Designing an antibody Fv against a FlgD/Vpr Ig-like domain-containing protein

Target, from the FCB group: MAVRYFPNPFNPETTIRYDLPEAGTVVLDIYNVSGQQLRSLVQEGQDAGEHVAIWDAQDNNGRPGSSGIYIYRLIVDGGTFSATQRMVLLK

Starting Fv, numbered sequentially along each chain: VH: DVQLVESGGGLVQPGGSRKLSCAASGFTFSSYDMHWVRQAPEKGLEWVAYIEKKGRLTYYADTVKGRFTISRDNPKNTLFLQMTSLRSEDTAMYYCARDIDTSTPLFGVMDVWGAGTTVTVSS VL: DIQLTQSPASLAVSLGQRVTISCRASESLIGFFGNNLQWYQQKPGQPPKLLIYAASNLESGVPARFSGSGSGTDFSLNIHPVEEDDIAMYFCQQSYTEHLTFGGGTKLEIK

This is the structural model for those sequences.
Amino acid sequence: MAVRYFPNPFNPETTIRYDLPEAGTVVLDIYNVSGQQLRSLVQEGQDAGEHVAIWDAQDNNGRPGSSGIYIYRLIVDGGTFSATQRMVLLK
Amino acid sequence: DVQLVESGGGLVQPGGSRKLSCAASGFTFSSYDMHWVRQAPEKGLEWVAYIEKKGRLTYYADTVKGRFTISRDNPKNTLFLQMTSLRSEDTAMYYCARDIDTSTPLFGVMDVWGAGTTVTVSS
Amino acid sequence: DIQLTQSPASLAVSLGQRVTISCRASESLIGFFGNNLQWYQQKPGQPPKLLIYAASNLESGVPARFSGSGSGTDFSLNIHPVEEDDIAMYFCQQSYTEHLTFGGGTKLEIK
């Protein structure tokens, strides 16, 4: 399963693209460097195939993030697949 | 073997400038974020600067902000620290350090260190 | 910046004894991926070496007699049994913010 985000770096919007080989429950969250959750982008069952999620650099309350390092975490079926990656926001 | 080798230290006058280099080998340098950390004689460790793996983002300790510039040349596997307006309190051993792999959900974990190069600021 | 206070500043122990080194943070270091606290060893004349990351994870190649514990603001590095090779300075370091800071260090000697 491939996961990537673009553009990299982004301002202020990025697309996280992933392919599910089979249907599963997907959790996709955004964190800051301290590991505090800023945004929940996906929390649902999804069919097999290509999916995209868009992050607009805002937390769950709609507050924009500053330039800096962020981390996305994708979990499928409670950890059967997982991916994390640093992201760079430049304003 | 994963290795970091610093160079460019030496004696410098107050107000002077110096550029440090750190040569990386044994790993894909362009895939890792990097740091400079210094240690004054008989003192503890002080983080100095950070640079993102493609050079797009930098952070500096307040003590050096505006005077030091971190940079990298990924094709040459080299990290730099340009120091200007040097002061006696900048006298230290300077280490380059590699941040943990960026696919790990952590930051600021320095898993490889160089042997260091000494900068002495003396009148 | 987050302050880290280590104690003791120095100690001398006999071979085979247990050593506990404390690190206290000025604010909680808890995150979803663990506590943002590392431990480093610096032997005389050498650069620092990573021992433990995220408070309790042992770095590859580090002997199992080293362990880390603690959460929030209070952390410990344990060494048991102490060996002669463990003569070094030990530093804690926080990564809760982008402005990294180190504790003042603890010197371990063998008597």
């Amino acid at each position: 399963m491939a996961v990537r985000y673009f553009p990299n770096p982004f301002n202020p919007e990025t697309t996280i693209r992933y392919d599910l080989p089979e249907a599963g429950t997907v959790v996709l969250d955004i964190y800051n460097v301290s590991g505090q959750q800023l945004r929940s982008l996906v929390q649902e069952g999804q069919d097999a195939g290509e999916h995209v999620a868009i992050w607009d650099a805002q937390d769950n309350n709609g507050r924009p993030g500053s330039s800096g390092i962020y981390i996305y975490r994708l979990i499928v079926d409670g950890g059967t697949f997982s991916a994390t990656q640093r992201m760079v926001l430049l304003k | 073997d994963v290795q970091l080798v610093e160079s460019g230290g030496g004696l410098v006058q107050p107000g002077g400038s110096r550029k440090l280099s750190c040569a990386a080998s044994g790993f894909t340098f362009s895939s890792y974020d990097m740091h400079w950390v210094r240690q004054a004689p008989e003192k503890g460790l002080e983080w100095v600067a950070y640079i993102e793996k493609k050079g797009r983002l930098t952070y500096y300790a307040d003590t050096v902000k505006g005077r030091f510039t971190i940079s990298r040349d990924n094709p040459k596997n080299t990290l730099f620290l340009q120091m200007t307006s040097l002061r006696s309190e900048d006298t230290a051993m300077y280490y380059c350090a590699r941040d943990i792999d960026t696919s790990t959900p952590l930051f600021g974990v320095m898993d490889v260190w160089g042997a260091g190069t000494t900068v002495t600021v003396s009148s | 910046d987050i302050q880290l206070t280590q104690s003791p500043a120095s100690l001398a122990v006999s071979l085979g004894q247990r050593v506990t080194i404390s690190c206290r943070a000025s604010e909680s270091l808890i995150g979803f991926f663990g506590n943002n606290l590392q431990w480093y060893q610096q032997k005389p004349g050498q650069p620092p070496k990573l021992l433990i990351y995220a408070a309790s994870n042992l770095e590859s190649g580090v002997p199992a007699r080293f362990s880390g514990s603690g959460s929030g603001t209070d952390f410990s590095l344990n060494i048991h049994p102490v060996e002669e090779d463990d003569i070094a300075m030990y530093f804690c370091q926080q990564s809760y913010t982008e402005h990294l800071t180190f504790g003042g260090g603890t010197k371990l000697e063998i008597k």

All structures here are modeled, so every effect on binding is a prediction, not a measurement.

Step 1. Problem: How does the starting design fare with heavy Thr104Ser (CDR-H3) and light Ile30Thr (CDR-L1)? Solution: The variant scores above it and becomes the template. Both smaller side chains remain peripheral, heavy Ser104 grazing target Thr84 and light Thr30 grazing target Ser34. Elsewhere, heavy Phe107 gains packing against target Arg86 and the light Tyr96 backbone bonds to target Ser34, while light Asn36 loses its packing there. The benefit may be indirect.

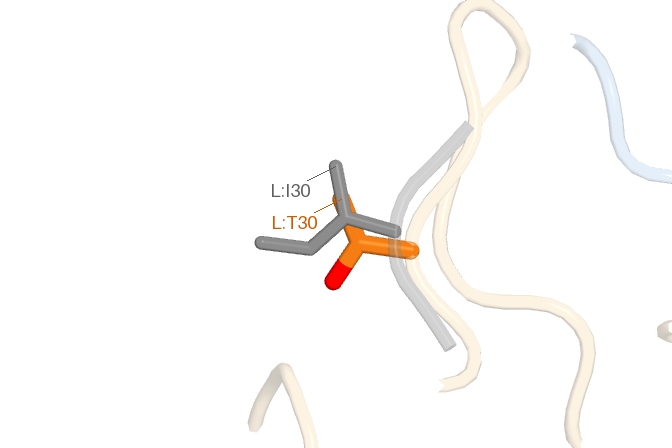
Light Ile30Thr, with the old side chain gray, the new one orange and no target residue (blue in other close-ups) near enough to draw. Only one of the repeated predictions is pictured each time, with dashes for its possible hydrogen bonds; the description keeps to bonds found in a majority of the models.

Step 2. Problem: What follows from heavy Thr102Phe and light Gly31Asp/Asn36Arg? Solution: The design scores far below the template, with no reliable pose. Heavy Thr102 had hydrogen-bonded to target Gln85 through both side chain and backbone, and paired backbones with target Arg86. Phenylalanine lacks its hydroxyl, a plausible cost, but the CDR-L1 mutations beside target Ser34 may also contribute.

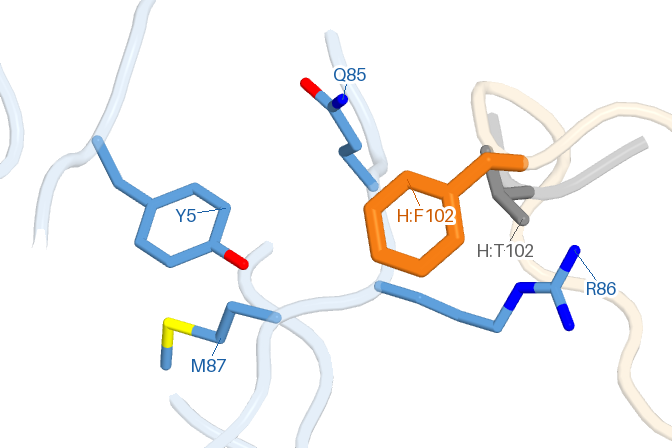
Heavy Thr102Phe with target Tyr5, Gln85, Arg86 and Met87.

Step 3. Problem: What does light Phe32Ala do alone? Solution: It scores level with the template and is not kept. Packing against target Arg73 disappears, but alanine still meets target Tyr31 and keeps the backbone hydrogen bond to target Gly35. The ring appears dispensable.

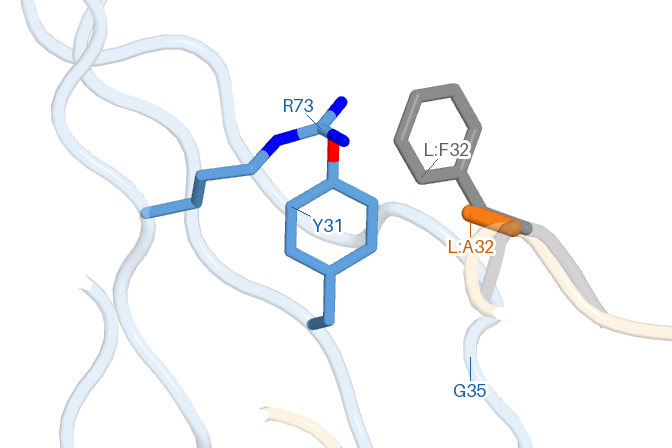
Light Phe32Ala with target Tyr31, Gly35 and Arg73.

Step 4. Problem: How do heavy Leu57Ser/Pro105Gln and light Thr30Gln compare? Solution: They score far below the template, and the pose is uncertain. Heavy Leu57, in CDR-H2, had covered target Gly68, Ile69 and Val88, and heavy Pro105 had rested on target Thr84. Polar replacements probably suit these surfaces poorly, though no mutation is isolated.

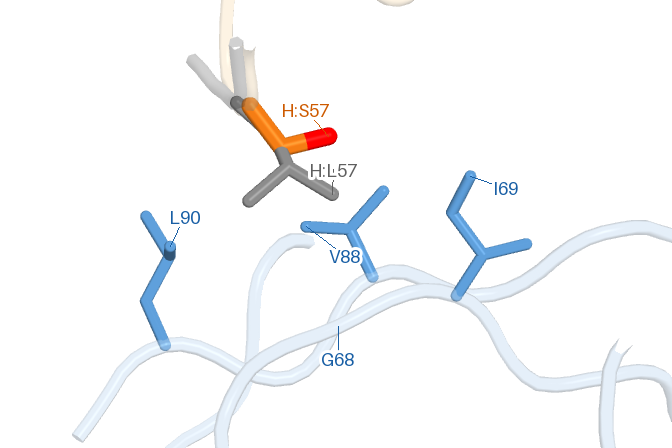
Heavy Leu57Ser, laid onto the earlier pose, with target Gly68, Ile69, Val88 and Leu90.

Step 5. Problem: What is the effect of heavy Ile100Thr/Thr102Leu in CDR-H3? Solution: The pair scores below the template. Both positions keep their backbone bonds to target Arg86, but heavy Leu102 loses both bonds to target Gln85, and heavy Ser103 loses its bond to target Thr84. Added packing elsewhere apparently cannot replace these links along the target strand.

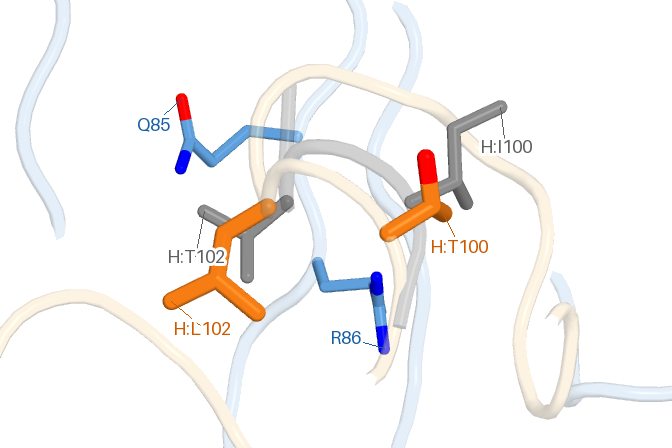
Heavy Ile100Thr/Thr102Leu with target Gln85 and Arg86.

Step 6. Problem: What happens with heavy Leu106Tyr and light Phe32Ala/Asn36Leu? Solution: Scoring above the template, this variant replaces it. Heavy Tyr106 retains the backbone bond to target Arg86, and light Ala32 lies against target Tyr31 and Gly35. Light Leu36 exchanges a hydrogen bond for packing at target Ser34, and light Phe33 reaches target Ile71. Better nonpolar fit may outweigh the lost bonds, which include heavy Ile100 to target Arg86 and light Tyr96 to target Gln36. Since light Phe32Ala was neutral alone, the gain likely needs at least one companion mutation.

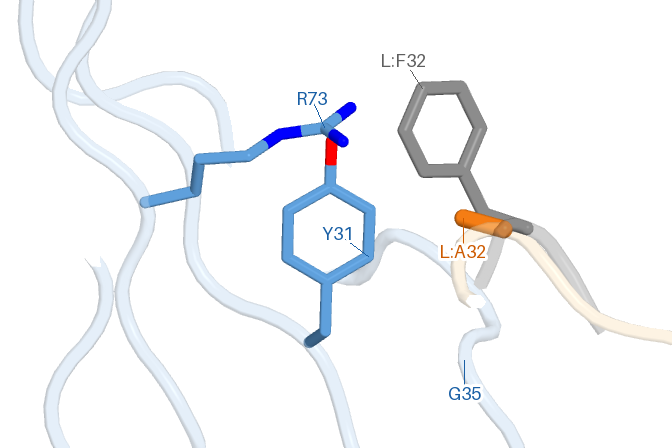
Light Phe32Ala with target Tyr31, Gly35 and Arg73.

Step 7. Problem: Where does heavy Arg56Met/Pro105Tyr land? Solution: It scores below the template. Heavy Met56 keeps target Leu90 and trades Val88 for Pro9, while heavy Tyr105 adds target Arg73 to its Thr84 contact. Light Tyr96 loses its bond to target Ser34, but other bonds form, so the contacts give no clear explanation.

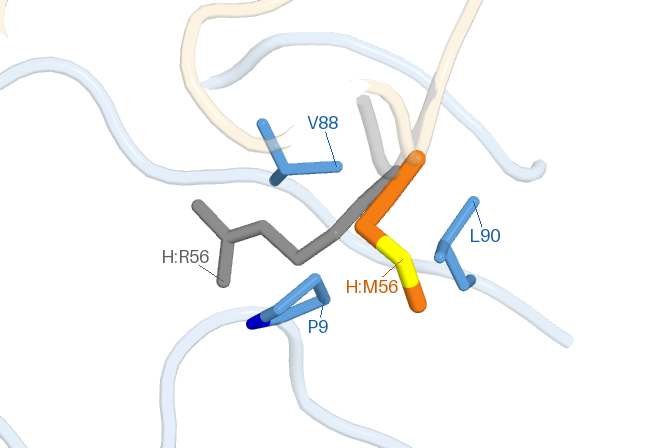
Heavy Arg56Met with target Pro9, Val88 and Leu90.

Step 8. Problem: What does heavy Gly108Asp do in CDR-H3? Solution: This single mutation scores far below the template and leaves no dependable pose. The glycine only brushed target Arg86. An acid might seem a natural partner, but the loop probably needs glycine's small size or backbone freedom.

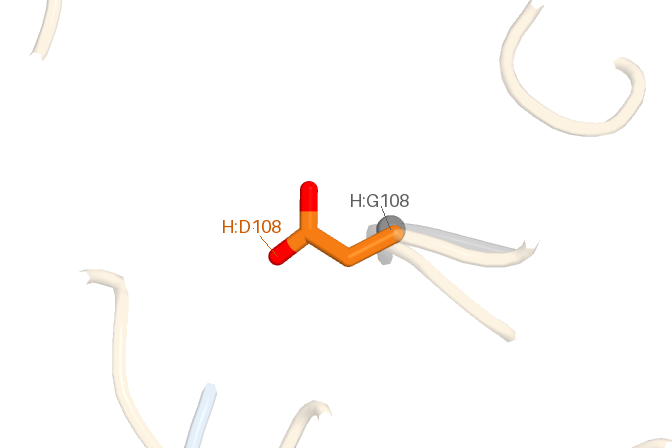
Heavy Gly108Asp, with no target residue near enough to draw.

Step 9. Problem: How does heavy Asp99Arg/Ser103Asp fare? Solution: It scores far below the template. Heavy Asp99's salt bridge with target Arg86 gives way to two neighboring positive charges, and heavy Lys53 also ends up near that arginine. Heavy Asp103 loses the backbone bond to target Thr84. Repulsion is the likeliest cause, although both mutations may cost something.

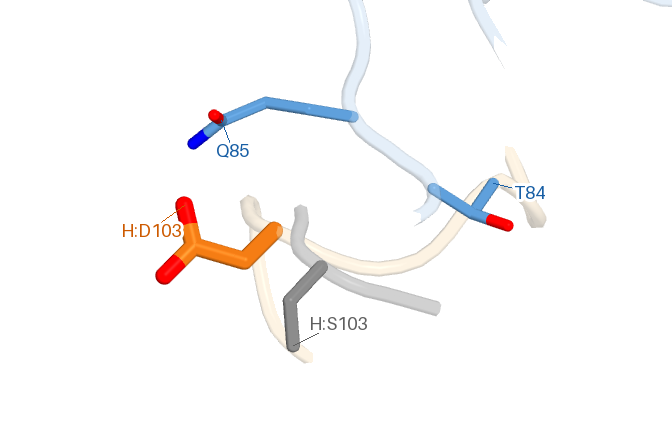
Heavy Ser103Asp with target Thr84 and Gln85.

Step 10. Problem: What comes of heavy Ser103Asn with light Tyr96Lys (CDR-L3)? Solution: Together they score far below the template. Heavy Asn103 preserves the bond to target Thr84, and light Lys96 still lies against target Ser34 but loses its backbone bond there. So modest a change in contacts does not explain the drop.

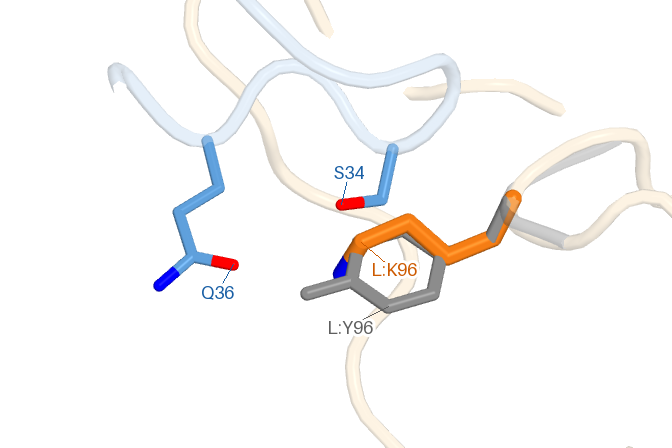
Light Tyr96Lys with target Ser34 and Gln36.

Step 11. Problem: What does light Leu36Arg change? Solution: It scores neither clearly above nor below the template, which stays. Packing on target Ser34 gives way to a hydrogen bond with the backbone of target Val33, seemingly an even trade. This hints that arginine here was not the main trouble in step 2.

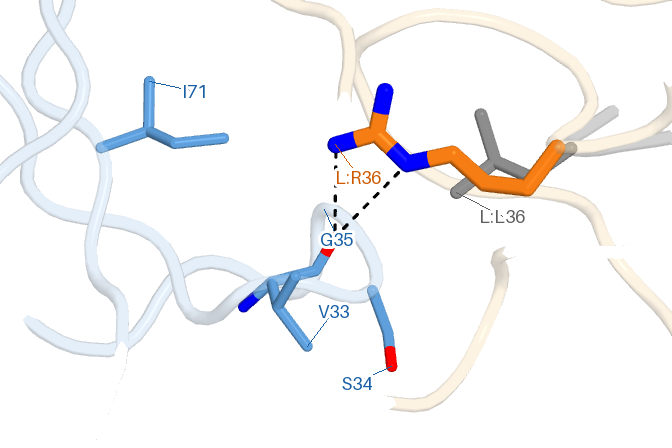
Light Leu36Arg with target Val33, Ser34, Gly35 and Ile71.

Step 12. Problem: How do heavy Thr102Tyr and light Leu36Asn perform? Solution: The result scores far below the template. Light Asn36 recovers its original bond to the target Ser34 backbone. Heavy Tyr102 holds target Arg86 but loses both bonds to Gln85, making it the likelier culprit. A hydroxyl at the end of a long ring apparently cannot stand in for threonine's.

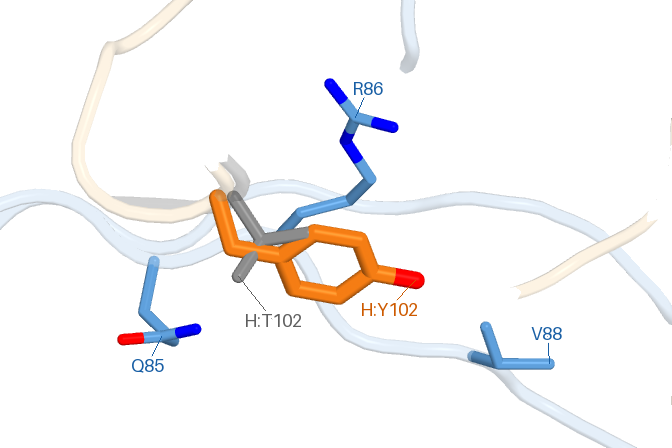
Heavy Thr102Tyr with target Gln85, Arg86 and Val88.

Step 13. Problem: What about heavy Ser103Thr with light Leu36Thr? Solution: The pair scores about even with the template and is set aside. Heavy Thr103, still small and hydroxyl-bearing, keeps the backbone bond to target Thr84. Light Thr36 gives up packing on target Ser34 and makes no stable contact, suggesting that this packing is optional.

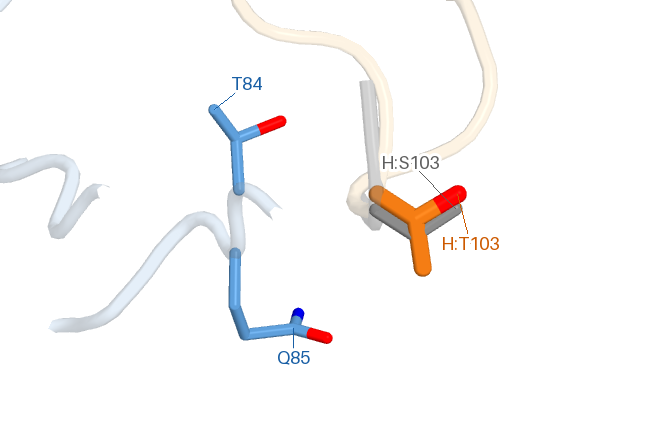
Heavy Ser103Thr with target Thr84 and Gln85.

Step 14. Problem: What results from heavy Thr102Ile/Pro105Leu and light Thr97Phe? Solution: The variant scores far below the template. Heavy Ile102 is branched like threonine, yet keeps only packing on target Arg86 and loses every hydrogen bond to the strand. Heavy Leu105 still meets target Thr84, but heavy Ser103 no longer bonds to it. Light Phe97 loses a faint contact with target Val33. Disrupted strand bonding is the probable cause.

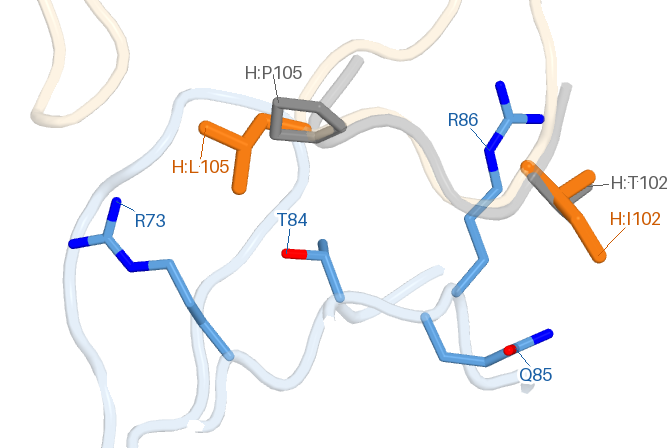
Heavy Thr102Ile/Pro105Leu with target Arg73, Thr84, Gln85 and Arg86.

Step 15. Problem: What does heavy Glu52Asp do in CDR-H2? Solution: It scores above the template and is carried forward. The shorter acid still sits against target Val88, while heavy Lys54 and Arg56 gain packing on target Pro9. Removing one methylene may let the loop settle closer.

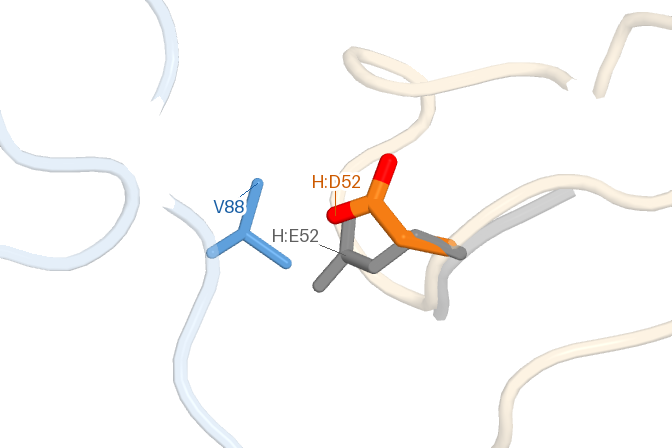
Heavy Glu52Asp with target Val88.

Step 16. Problem: How do heavy Lys54Thr and light Tyr96Arg compare? Solution: They score on a par with the template, which is retained. Heavy Thr54 keeps target Pro9 but loses lysine's bond to the target Asn8 backbone. Light Arg96 packs against target Ser34 without the backbone bond. Neither bond seems essential, so losing the latter is unlikely to explain step 10 alone.

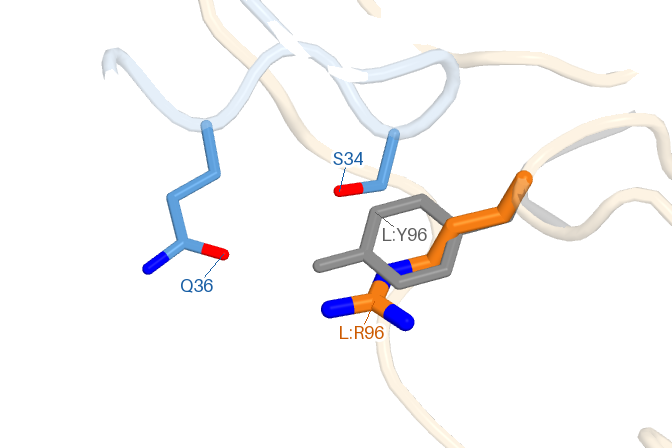
Light Tyr96Arg with target Ser34 and Gln36.

Step 17. Problem: What follows from light Gly31Leu/Ser95Lys? Solution: The design scores far below the template. Both positions had only skimmed the target. Now light Leu31 presses against target Ser34 and Gly35, and light Lys95 packs against target Val33 and bonds to its backbone. These added contacts do not explain the loss, though larger side chains may strain the loops.

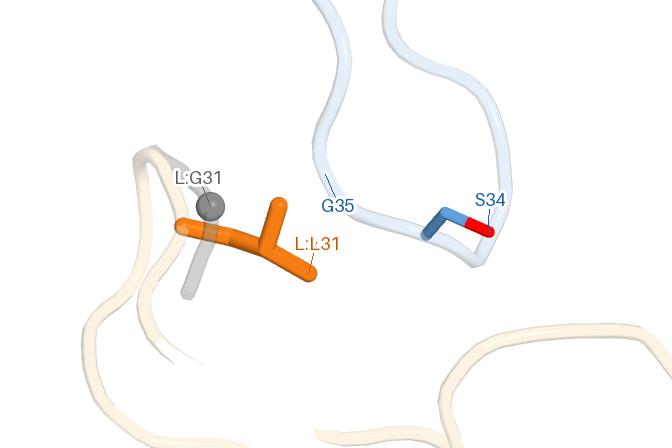
Light Gly31Leu with target Ser34 and Gly35.

The best design is the template from step 15, carrying heavy Glu52Asp/Thr104Ser/Leu106Tyr and light Ile30Thr/Phe32Ala/Asn36Leu. It scores far above the start, with a confidently predicted interface.

Final sequence: VH: DVQLVESGGGLVQPGGSRKLSCAASGFTFSSYDMHWVRQAPEKGLEWVAYIDKKGRLTYYADTVKGRFTISRDNPKNTLFLQMTSLRSEDTAMYYCARDIDTSSPYFGVMDVWGAGTTVTVSS VL: DIQLTQSPASLAVSLGQRVTISCRASESLTGAFGNLLQWYQQKPGQPPKLLIYAASNLESGVPARFSGSGSGTDFSLNIHPVEEDDIAMYFCQQSYTEHLTFGGGTKLEIK

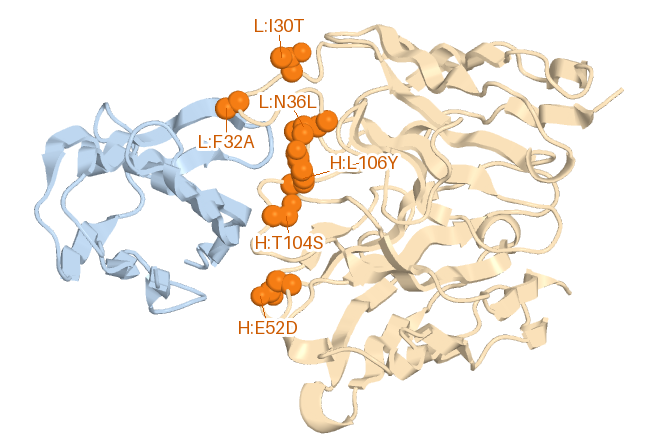
The final complex, with the target pale blue, the binder pale orange and side chains that differ from the start as orange spheres.

The predictions favor a CDR-H3 that hydrogen-bonds along target Thr84, Gln85 and Arg86, with threonine at heavy 102, serine or threonine at heavy 103, and acids at heavy 33 and 99 to pair with Arg86. They also favor nonpolar cover for target Ile69 and Val88, supplied by heavy Tyr50, Leu57, Tyr59 and Phe107, and the shorter acid at heavy 52. Around target Tyr31 to Gly35, light 32 needs no ring to make its backbone bond, light Phe33 provides aromatic packing, and light 36 accepts varied side chains.

The models argue against positive charge near target Arg86, bulky or nonpolar replacements for heavy Thr102, and aspartate in place of heavy Gly108. Variants that replace heavy Pro105 or light Gly31, or enlarge light Ser95, also score poorly, though each carries other mutations that may be responsible.